User: How can a nanobody grip a site that mixes greasy side chains, a charged lysine and exposed backbone? The target is a response regulatory domain-containing protein from Burkholderiales.

Target: MVCIVDDDEAIRLATADLVSSLGWDAYAFASAEEFLASACVEQTTCLISDVLMPGLSGLDLHNRLIELGCAPPTILMTAVLSAVPPAEIQAKIKANSIMALLEKPVDAAILAQYLALISGGP

Starting nanobody: EVQLVESGGGVVQPGRSLRLSCAASGFTISDELMHWVRQAPGKGLEWIGNINTNGTPIYNPSLKSLVTISRDDSTNTLYLQMNSLRAEDTAIYYCARENFYEGPEPNPDDYWGKGTLVTVSS

Modelled complex:
């Protein structure tokens, strides 16, 4: 089960469709709070979340899941990755234990590689 | 020069435990996001888990009950403890320093060790 969290409906639906086309069950949420309240939290094989969202950010969500002891492998998405210095990108990855920080729109081949790395699917 | 050397592999019987080591040189392991990854014969890479700069591990959900990742900062060494080994755990096990730009592929010239073979055989 791959869970997608993105407040942008177009991105959320496109990401869910991409994940489904790769052979995974996709469940999508409009906010971190909606995901945290769901029955999906402990069943999540991989979390794909937007970084910048109203309310809890993707980083806040991931840290909350770590505190709960149920953080899955997590991929974060951002619209501004190309504007971020590589050292800052690495620092965010290192400090937050994330699998990847990817630029939107997410490259299908790169996402497929990360999902394949996480065994159990499709 | 940066170097990662895995050790502790070998032939083990099903149901036994094994601890792998990854000795790091040329950098401080506690400053990095460190990963364990494996590749079974004829299969793609499978991510086992990571450990962040704070010492907090995150695991692949399929392996969470079977593995423990730890680090000894005084010896600059990363560890993978595996319990209740099964035939499907037969693989080459790699440690890796996070390489955000090159994807999750073994590359002994960049940020990956050369691997250590674990064979689980009755």
């Amino acid at each position: 089960m791959v869970c997608i969290v993105d407040d942008d409906e177009a991105i959320r639906l496109a990401t869910a469709d991409l994940v489904s086309s790769l052979g995974w069950d996709a469940y999508a949420f409009a906010s971190a709070e909606e995901f945290l309240a769901s029955a999906c939290v402990e069943q999540t094989t991989c979390l794909i979340s937007d970084v910048l969202m109203p309310g809890l950010s993707g980083l806040d969500l991931h840290n909350r899941l770590i505190e709960l002891g149920c953080a899955p492998p997590t991929i974060l998405m951002t619209a501004v990755l190309s504007a971020v210095p590589p050292a800052e990108i690495q620092a965010k990855i290192k400090a937050n234990s994330i699998m990847a920080l990817l630029e939107k729109p997410v490259d299908a081949a790169i996402l497929a590689q990360y999902l394949a790395l996480i065994s159990g699917g499709p | 020069e940066v170097q990662l050397v895995e050790s502790g592999g070998g032939v083990v019987q099903p149901g036994r435990s094994l601890r792998l080591s990854c000795a790091a040189s040329g950098f401080t392991i506690s400053d990095e996001l460190m990963h364990w990854v494996r590749q079974a014969p004829g299969k793609g890479l499978e991510w086992i888990g990571n450990i962040n700069t704070n010492g907090t591990p995150i695991y692949n959900p399929s392996l969470k009950s079977l593995v423990t990742i730890s680090r000894d900062d005084s010896t600059n060494t990363l560890y993978l403890q595996m319990n209740s080994l099964r035939a499907e755990d037969t693989a080459i096990y790699y440690c890796a320093r996070e390489n955000f730009y090159e994807g999750p592929e073994p590359n002994p010239d960049d940020y990956w060790g050369k691997g250590t073979l674990v064979t689980v055989s009755s």

Advisor: It must cover nonpolar surface while giving buried polar groups partners to replace water. All structures and binding outcomes here are computed predictions, not measurements. Numbering runs sequentially along each chain, without an antibody scheme.

User: The starting nanobody is our working design. Its Asn50 grazes target Ser97, and Phe100 rests against target Ile89 and Ile93. True or false: swapping Asn50 to Thr and Phe100 to Val loosens binding.

Advisor: True, predicted binding is far weaker, with no reliable pose. Valine may be too short to reach those isoleucines, though either swap could be responsible.

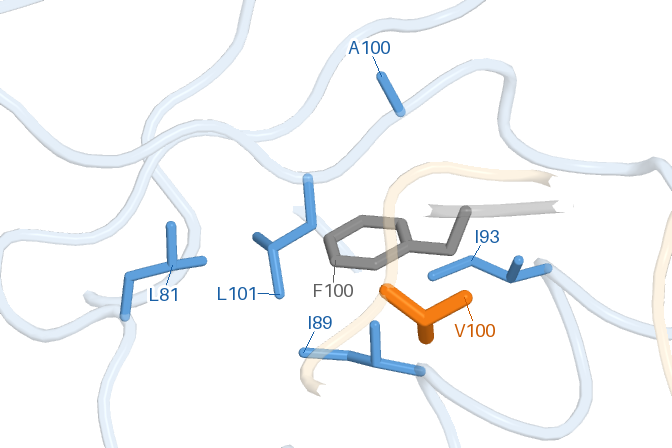
Phe100 to Val near target Ile89 and Ile93, with the old side chain gray, the new orange and target residues blue. Each close-up shows one of several predicted models, with close polar atoms joined by dashes; the discussion ignores those that don't recur across predictions.

User: Leu33 touches target Ile93, Lys94 and Ser97; Thr53 skims Lys94 and Ala95. Will Leu33 to Phe with Thr53 to Ser engage the target more strongly?

Advisor: No, less strongly in the prediction. Phe33 trades target Lys94 for Ile98, and Ser53 remains marginal. Binder Pro104 loses target Gln113 and Tyr114, so the ring may disturb the wider fit.

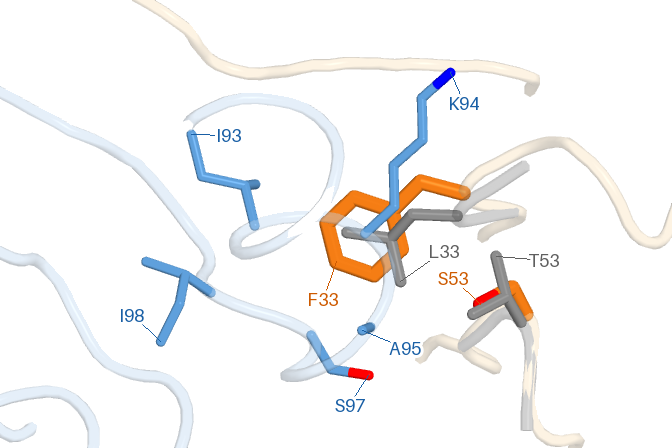
Leu33 to Phe and Thr53 to Ser near target Ile93, Lys94 and Ile98.

User: Ile58 contacts target Ile66, Ala71 and Ser97; Glu98 meets target Ile93. Is the effect of Ile58 to Leu and Glu98 to Asp on affinity positive, negative, or null?

Advisor: Roughly null, as modelled, so neither stays. Leu58 keeps Ala71 and Ser97, while Asp98 has no lasting contact. Leucine plausibly preserves the greasy character this patch suits.

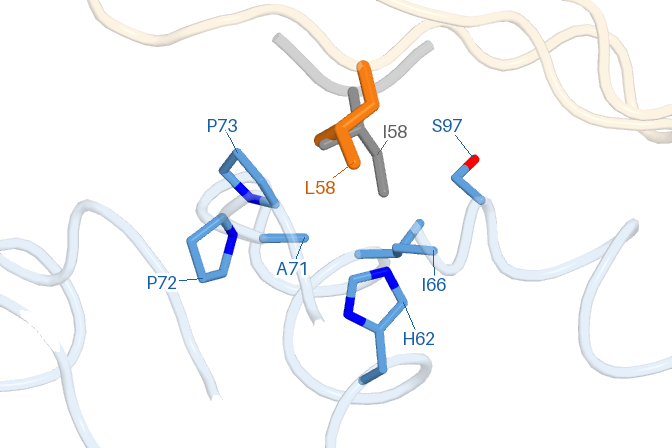
Ile58 to Leu near target Ile66, Ala71 and Ser97.

User: Should I expect Ile58 to His and Phe100 to Ile, at those same target patches around Ile66 and Ile93, to boost binding?

Advisor: No, expect a steep decline. No dependable pose emerges; added polarity at 58 or the missing ring at 100 might be why.

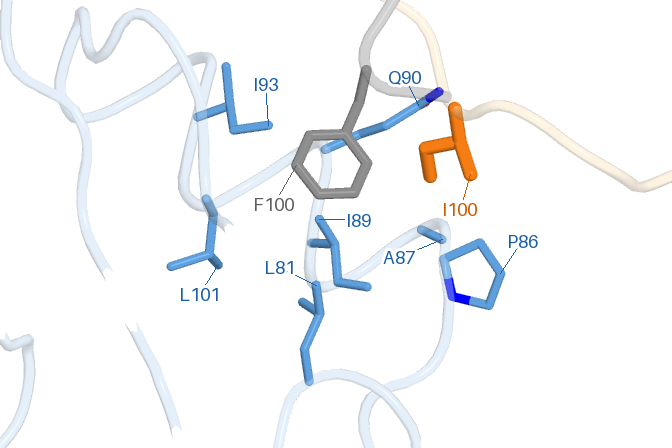
Phe100 to Ile, overlaid on the earlier pose, near target Ile89 and Ile93.

User: Thr53 skims target Lys94 and Ala95; Pro104 lies against target Gln113, Tyr114 and Leu117. True or false: Thr53 to Leu with Pro104 to Tyr binds less tightly.

Advisor: False; it is predicted to bind more tightly and becomes the working design. Leu53 packs against Lys94, Tyr104 finds no steady partner, and binder Glu46 gains target Gly120. Leucine may suit lysine's hydrocarbon stem, but neither swap is isolated.

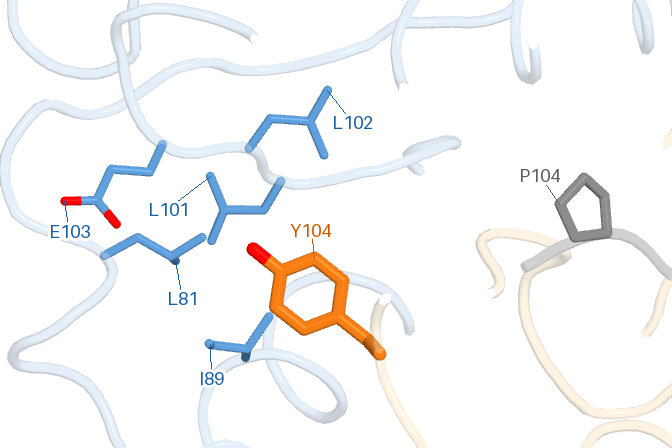
Pro104 to Tyr near target Leu101 and Leu102, with the old binder overlaid on the new pose.

User: Now Leu53 touches target Lys94, Ile58 meets target Ile66 and Ala71, and Tyr101 brushes target Tyr114. Will Leu53 to Val, Ile58 to Asp and Tyr101 to Arg strengthen engagement?

Advisor: No, predicted binding is much weaker, without a trustworthy pose. Burying aspartate's charge against nonpolar residues is one plausible cost.

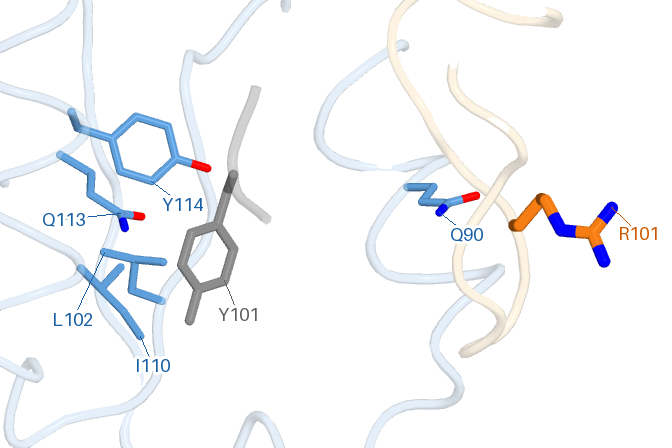
Tyr101 to Arg, overlaid on the earlier pose, near target Ile110 and Tyr114.

User: With Leu53 on target Lys94 and Tyr104 unpartnered, is the effect of Leu53 to Glu and Tyr104 to Ile positive, negative, or null?

Advisor: About null for computed affinity, so neither is kept. Glu53 lets go of Lys94 despite their opposite charges, while Ile104 reaches target Gln113. Loss and gain may cancel.

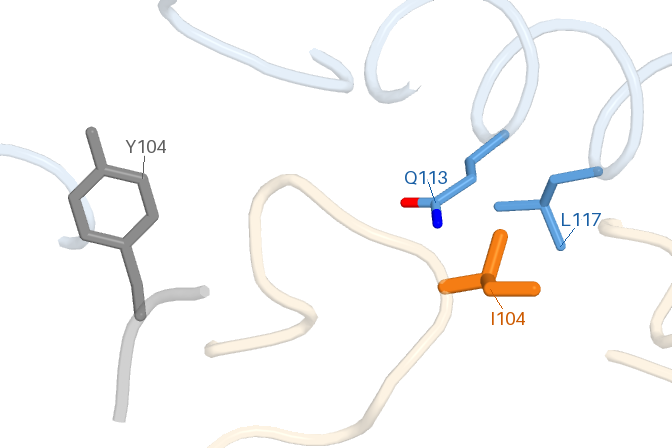
Tyr104 to Ile near target Gln113 and Leu117, with the old binder overlaid.

User: Ile58 still meets target Ile66 and Ala71, and Tyr101 brushes target Tyr114. Should I expect a boost from Ile58 to Thr and Tyr101 to Met?

Advisor: No, expect a large decline. Met101 gains target Ile89, Ile93 and a backbone hydrogen bond to Tyr114, but Thr58 only grazes Ala71. Lost packing at 58 may outweigh those gains.

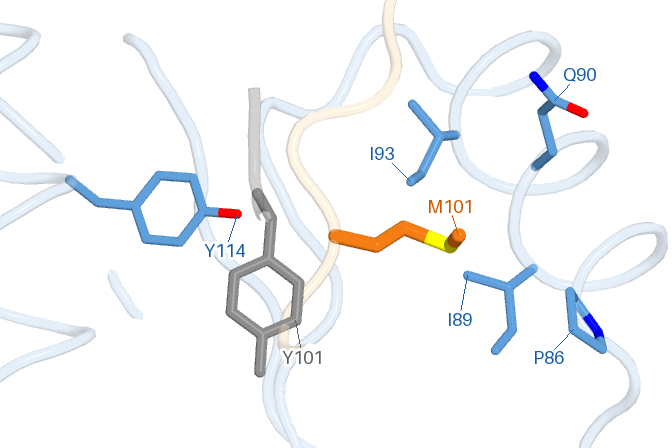
Tyr101 to Met near target Ile89, Ile93 and Tyr114, with the old binder overlaid.

User: Glu32 forms a salt bridge with target Lys94, and Asn52 hydrogen-bonds to target Ser97. True or false: Glu32 to Gln with Asn52 to Leu weakens binding.

Advisor: True, predicted binding falls sharply, and the pose is uncertain. Glutamine lacks the charge and leucine's side chain cannot hydrogen-bond; either change could matter, as could leucine's bulk.

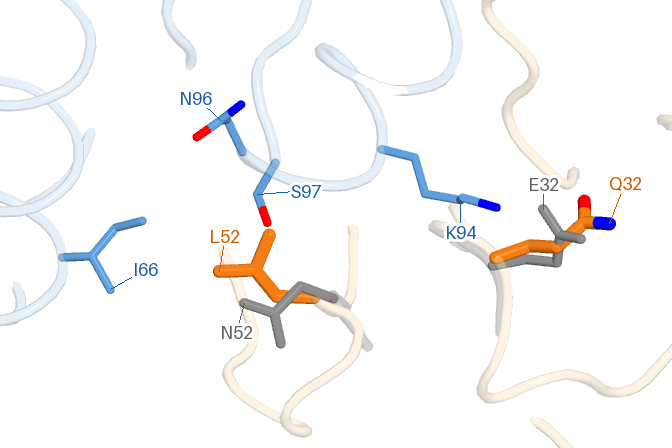
Asn52 to Leu and Glu32 to Gln, overlaid on the earlier pose, near target Lys94 and Ser97.

User: Binder Pro57, Glu102 and Gly103 have no stable contacts. Will Pro57 to Ile, Glu102 to Gly and Gly103 to Leu give a stronger grip?

Advisor: Yes, a stronger one is predicted, and all three carry forward. Leu103 packs against target Tyr114 and Leu117, its backbone hydrogen-bonding to Tyr114. Gly102 brushes Tyr114, and Ile57 stays free. Covering that greasy helix surface probably helps, but the pose also shifts, so credit is uncertain.

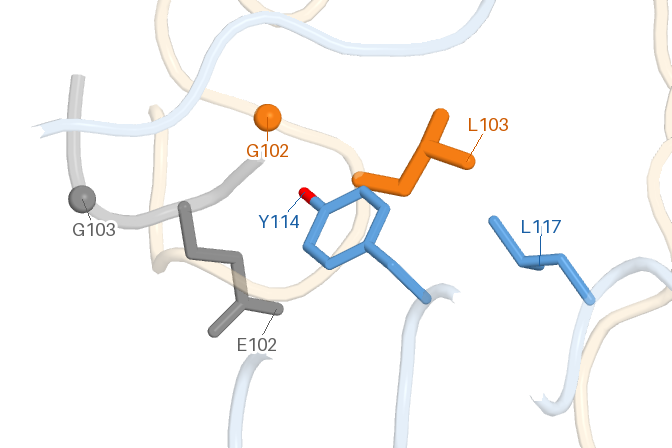
Gly103 to Leu and Glu102 to Gly near target Tyr114 and Leu117, with the old binder overlaid.

User: Binder Ile29 and Glu105 also lack steady contacts. Is the effect of Ile29 to Phe and Glu105 to Val positive, negative, or null?

Advisor: Negative for predicted affinity. Neither new residue engages, and binder Tyr104 loses a contact it had acquired with target Leu117. The contacts leave the cause unclear.

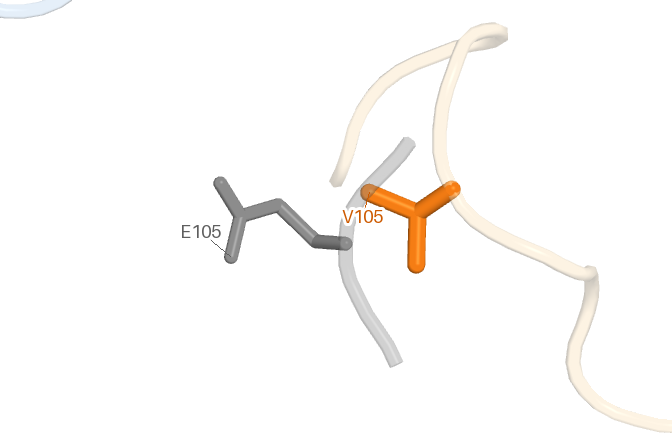
Glu105 to Val, with the old binder overlaid and no target residue close enough to draw.

User: Asn52 now hydrogen-bonds to target Ser97 and the Ala95 backbone, and touches Asn96. Should I expect Asn52 to Gly with Glu105 to Val to boost binding?

Advisor: Yes, a boost is predicted, and both join the working design. Gly52 bonds to Ser97 through its backbone, binder Asn54 takes over the Ala95 bond, and Val105 stays unengaged. Removing a side chain may let the loop settle, though glycine is never tested alone.

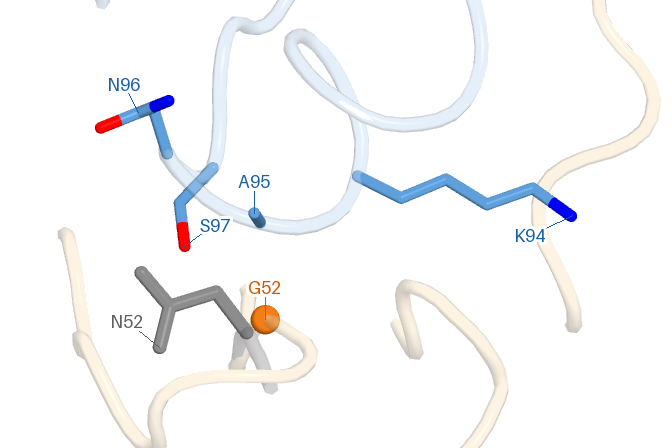
Asn52 to Gly near target Ala95, Asn96 and Ser97.

User: Thr56 touches target Ile66 and bonds through its backbone to Ser97; Gly102 brushes target Tyr114. True or false: Thr56 to Trp with Gly102 to Leu binds less tightly.

Advisor: True, far less tightly as modelled. The pose moves, Trp56's backbone bonds to target Asn96 instead, Leu102 makes only glancing contacts, and binder Trp47 loses target Pro73. Added bulk may displace the nanobody.

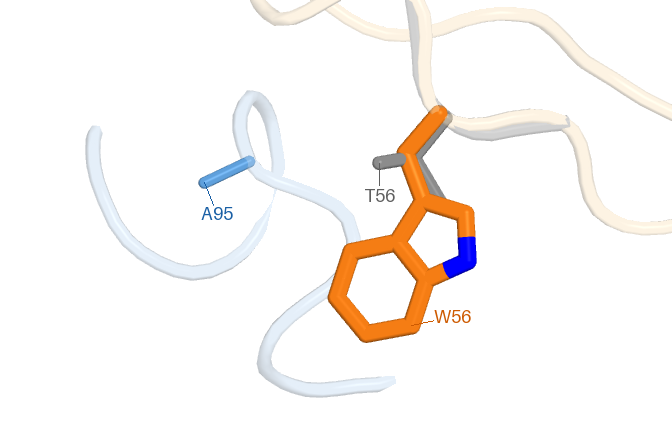
Thr56 to Trp near target Ala95, with the old binder overlaid.

User: Leu33 contacts target Lys94 and Ser97; Leu53 holds Lys94 by packing and a backbone hydrogen bond. Will Leu33 to Trp and Leu53 to Glu engage more strongly?

Advisor: No, predicted engagement is far weaker. Trp33 spreads across target Ile93, Lys94, Asn96 and Ile98, but Glu53 hardly reaches Lys94, and binder Glu32 loses its salt bridge. Since Glu53 was tolerated in an earlier round, crowding by tryptophan seems the likelier cause.

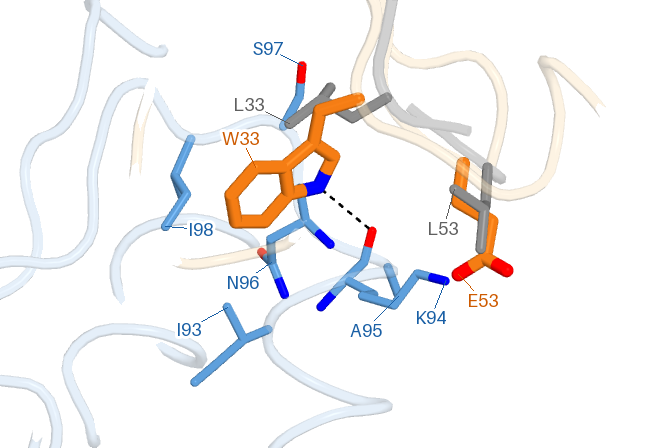
Leu33 to Trp and Leu53 to Glu near target Ile93, Lys94 and Asn96.

User: Thr56 still meets target Ile66 and Ser97; Phe100 now covers target Gln90, Ile93 and Lys94. Is the effect of Thr56 to Leu and Phe100 to Tyr positive, negative, or null?

Advisor: Essentially null for predicted binding, so neither stays. Leu56 keeps threonine's contacts and adds target Asn96; Tyr100 lies against target Val84, Pro85 and Gln90. The ring seemingly exchanges one patch for a comparable one.

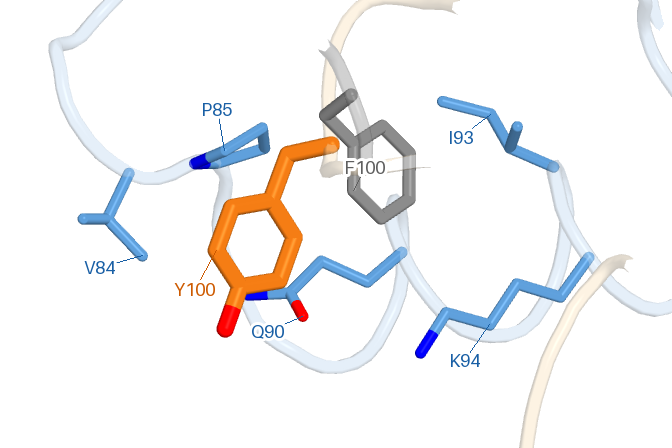
Phe100 to Tyr near target Val84, Pro85 and Gln90.

User: Glu32 pairs with target Lys94, Ile58 now sits on target Pro72 and Pro73, and Gly102 brushes target Tyr114. Should I expect a boost from Glu32 to Trp, Ile58 to Tyr and Gly102 to Val?

Advisor: No, expect a severe decline, with no credible pose. Losing the charge pair or crowding the prolines could each contribute.

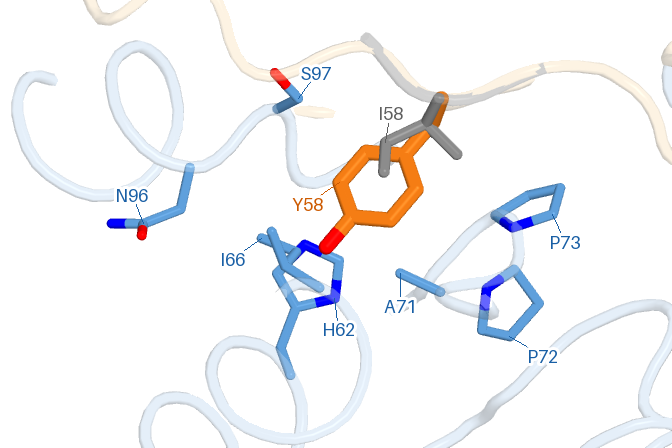
Ile58 to Tyr, overlaid on the earlier pose, near target Ile66, Pro72 and Pro73.

User: Which design comes out best?

Advisor: The one carrying Asn52 to Gly, Thr53 to Leu, Pro57 to Ile, Glu102 to Gly, Gly103 to Leu, Pro104 to Tyr and Glu105 to Val. It is predicted to bind far better than the start, with a confidently modelled interface.

Final nanobody: EVQLVESGGGVVQPGRSLRLSCAASGFTISDELMHWVRQAPGKGLEWIGNIGLNGTIIYNPSLKSLVTISRDDSTNTLYLQMNSLRAEDTAIYYCARENFYGLYVPNPDDYWGKGTLVTVSS

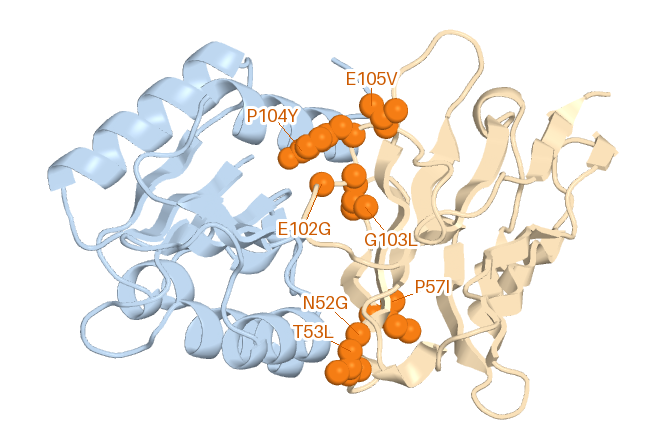
The final complex, with the target pale blue, the binder pale orange and changed side chains as orange spheres.

User: What does this target want from a binder?

Advisor: The predictions favor acidic Glu32 and aliphatic Leu33 and Leu53 around target Lys94, with binder Asn50, Gly52, Asn54 and Thr56 hydrogen-bonding to target Ala95 or Ser97. Nonpolar packing surrounds this: framework Trp47 on target Pro73, Met99 and Leu117, aliphatic Ile58 on the target prolines, an aromatic ring at 100 near target Gln90, and Tyr104 on target Gln113, Tyr114 and Leu117.

They disfavor designs with rings at 33, polar or aromatic residues at 58, tryptophan at 56, valine or isoleucine at 100, or no charge at 32. Because the swaps come in groups, each preference remains an inference.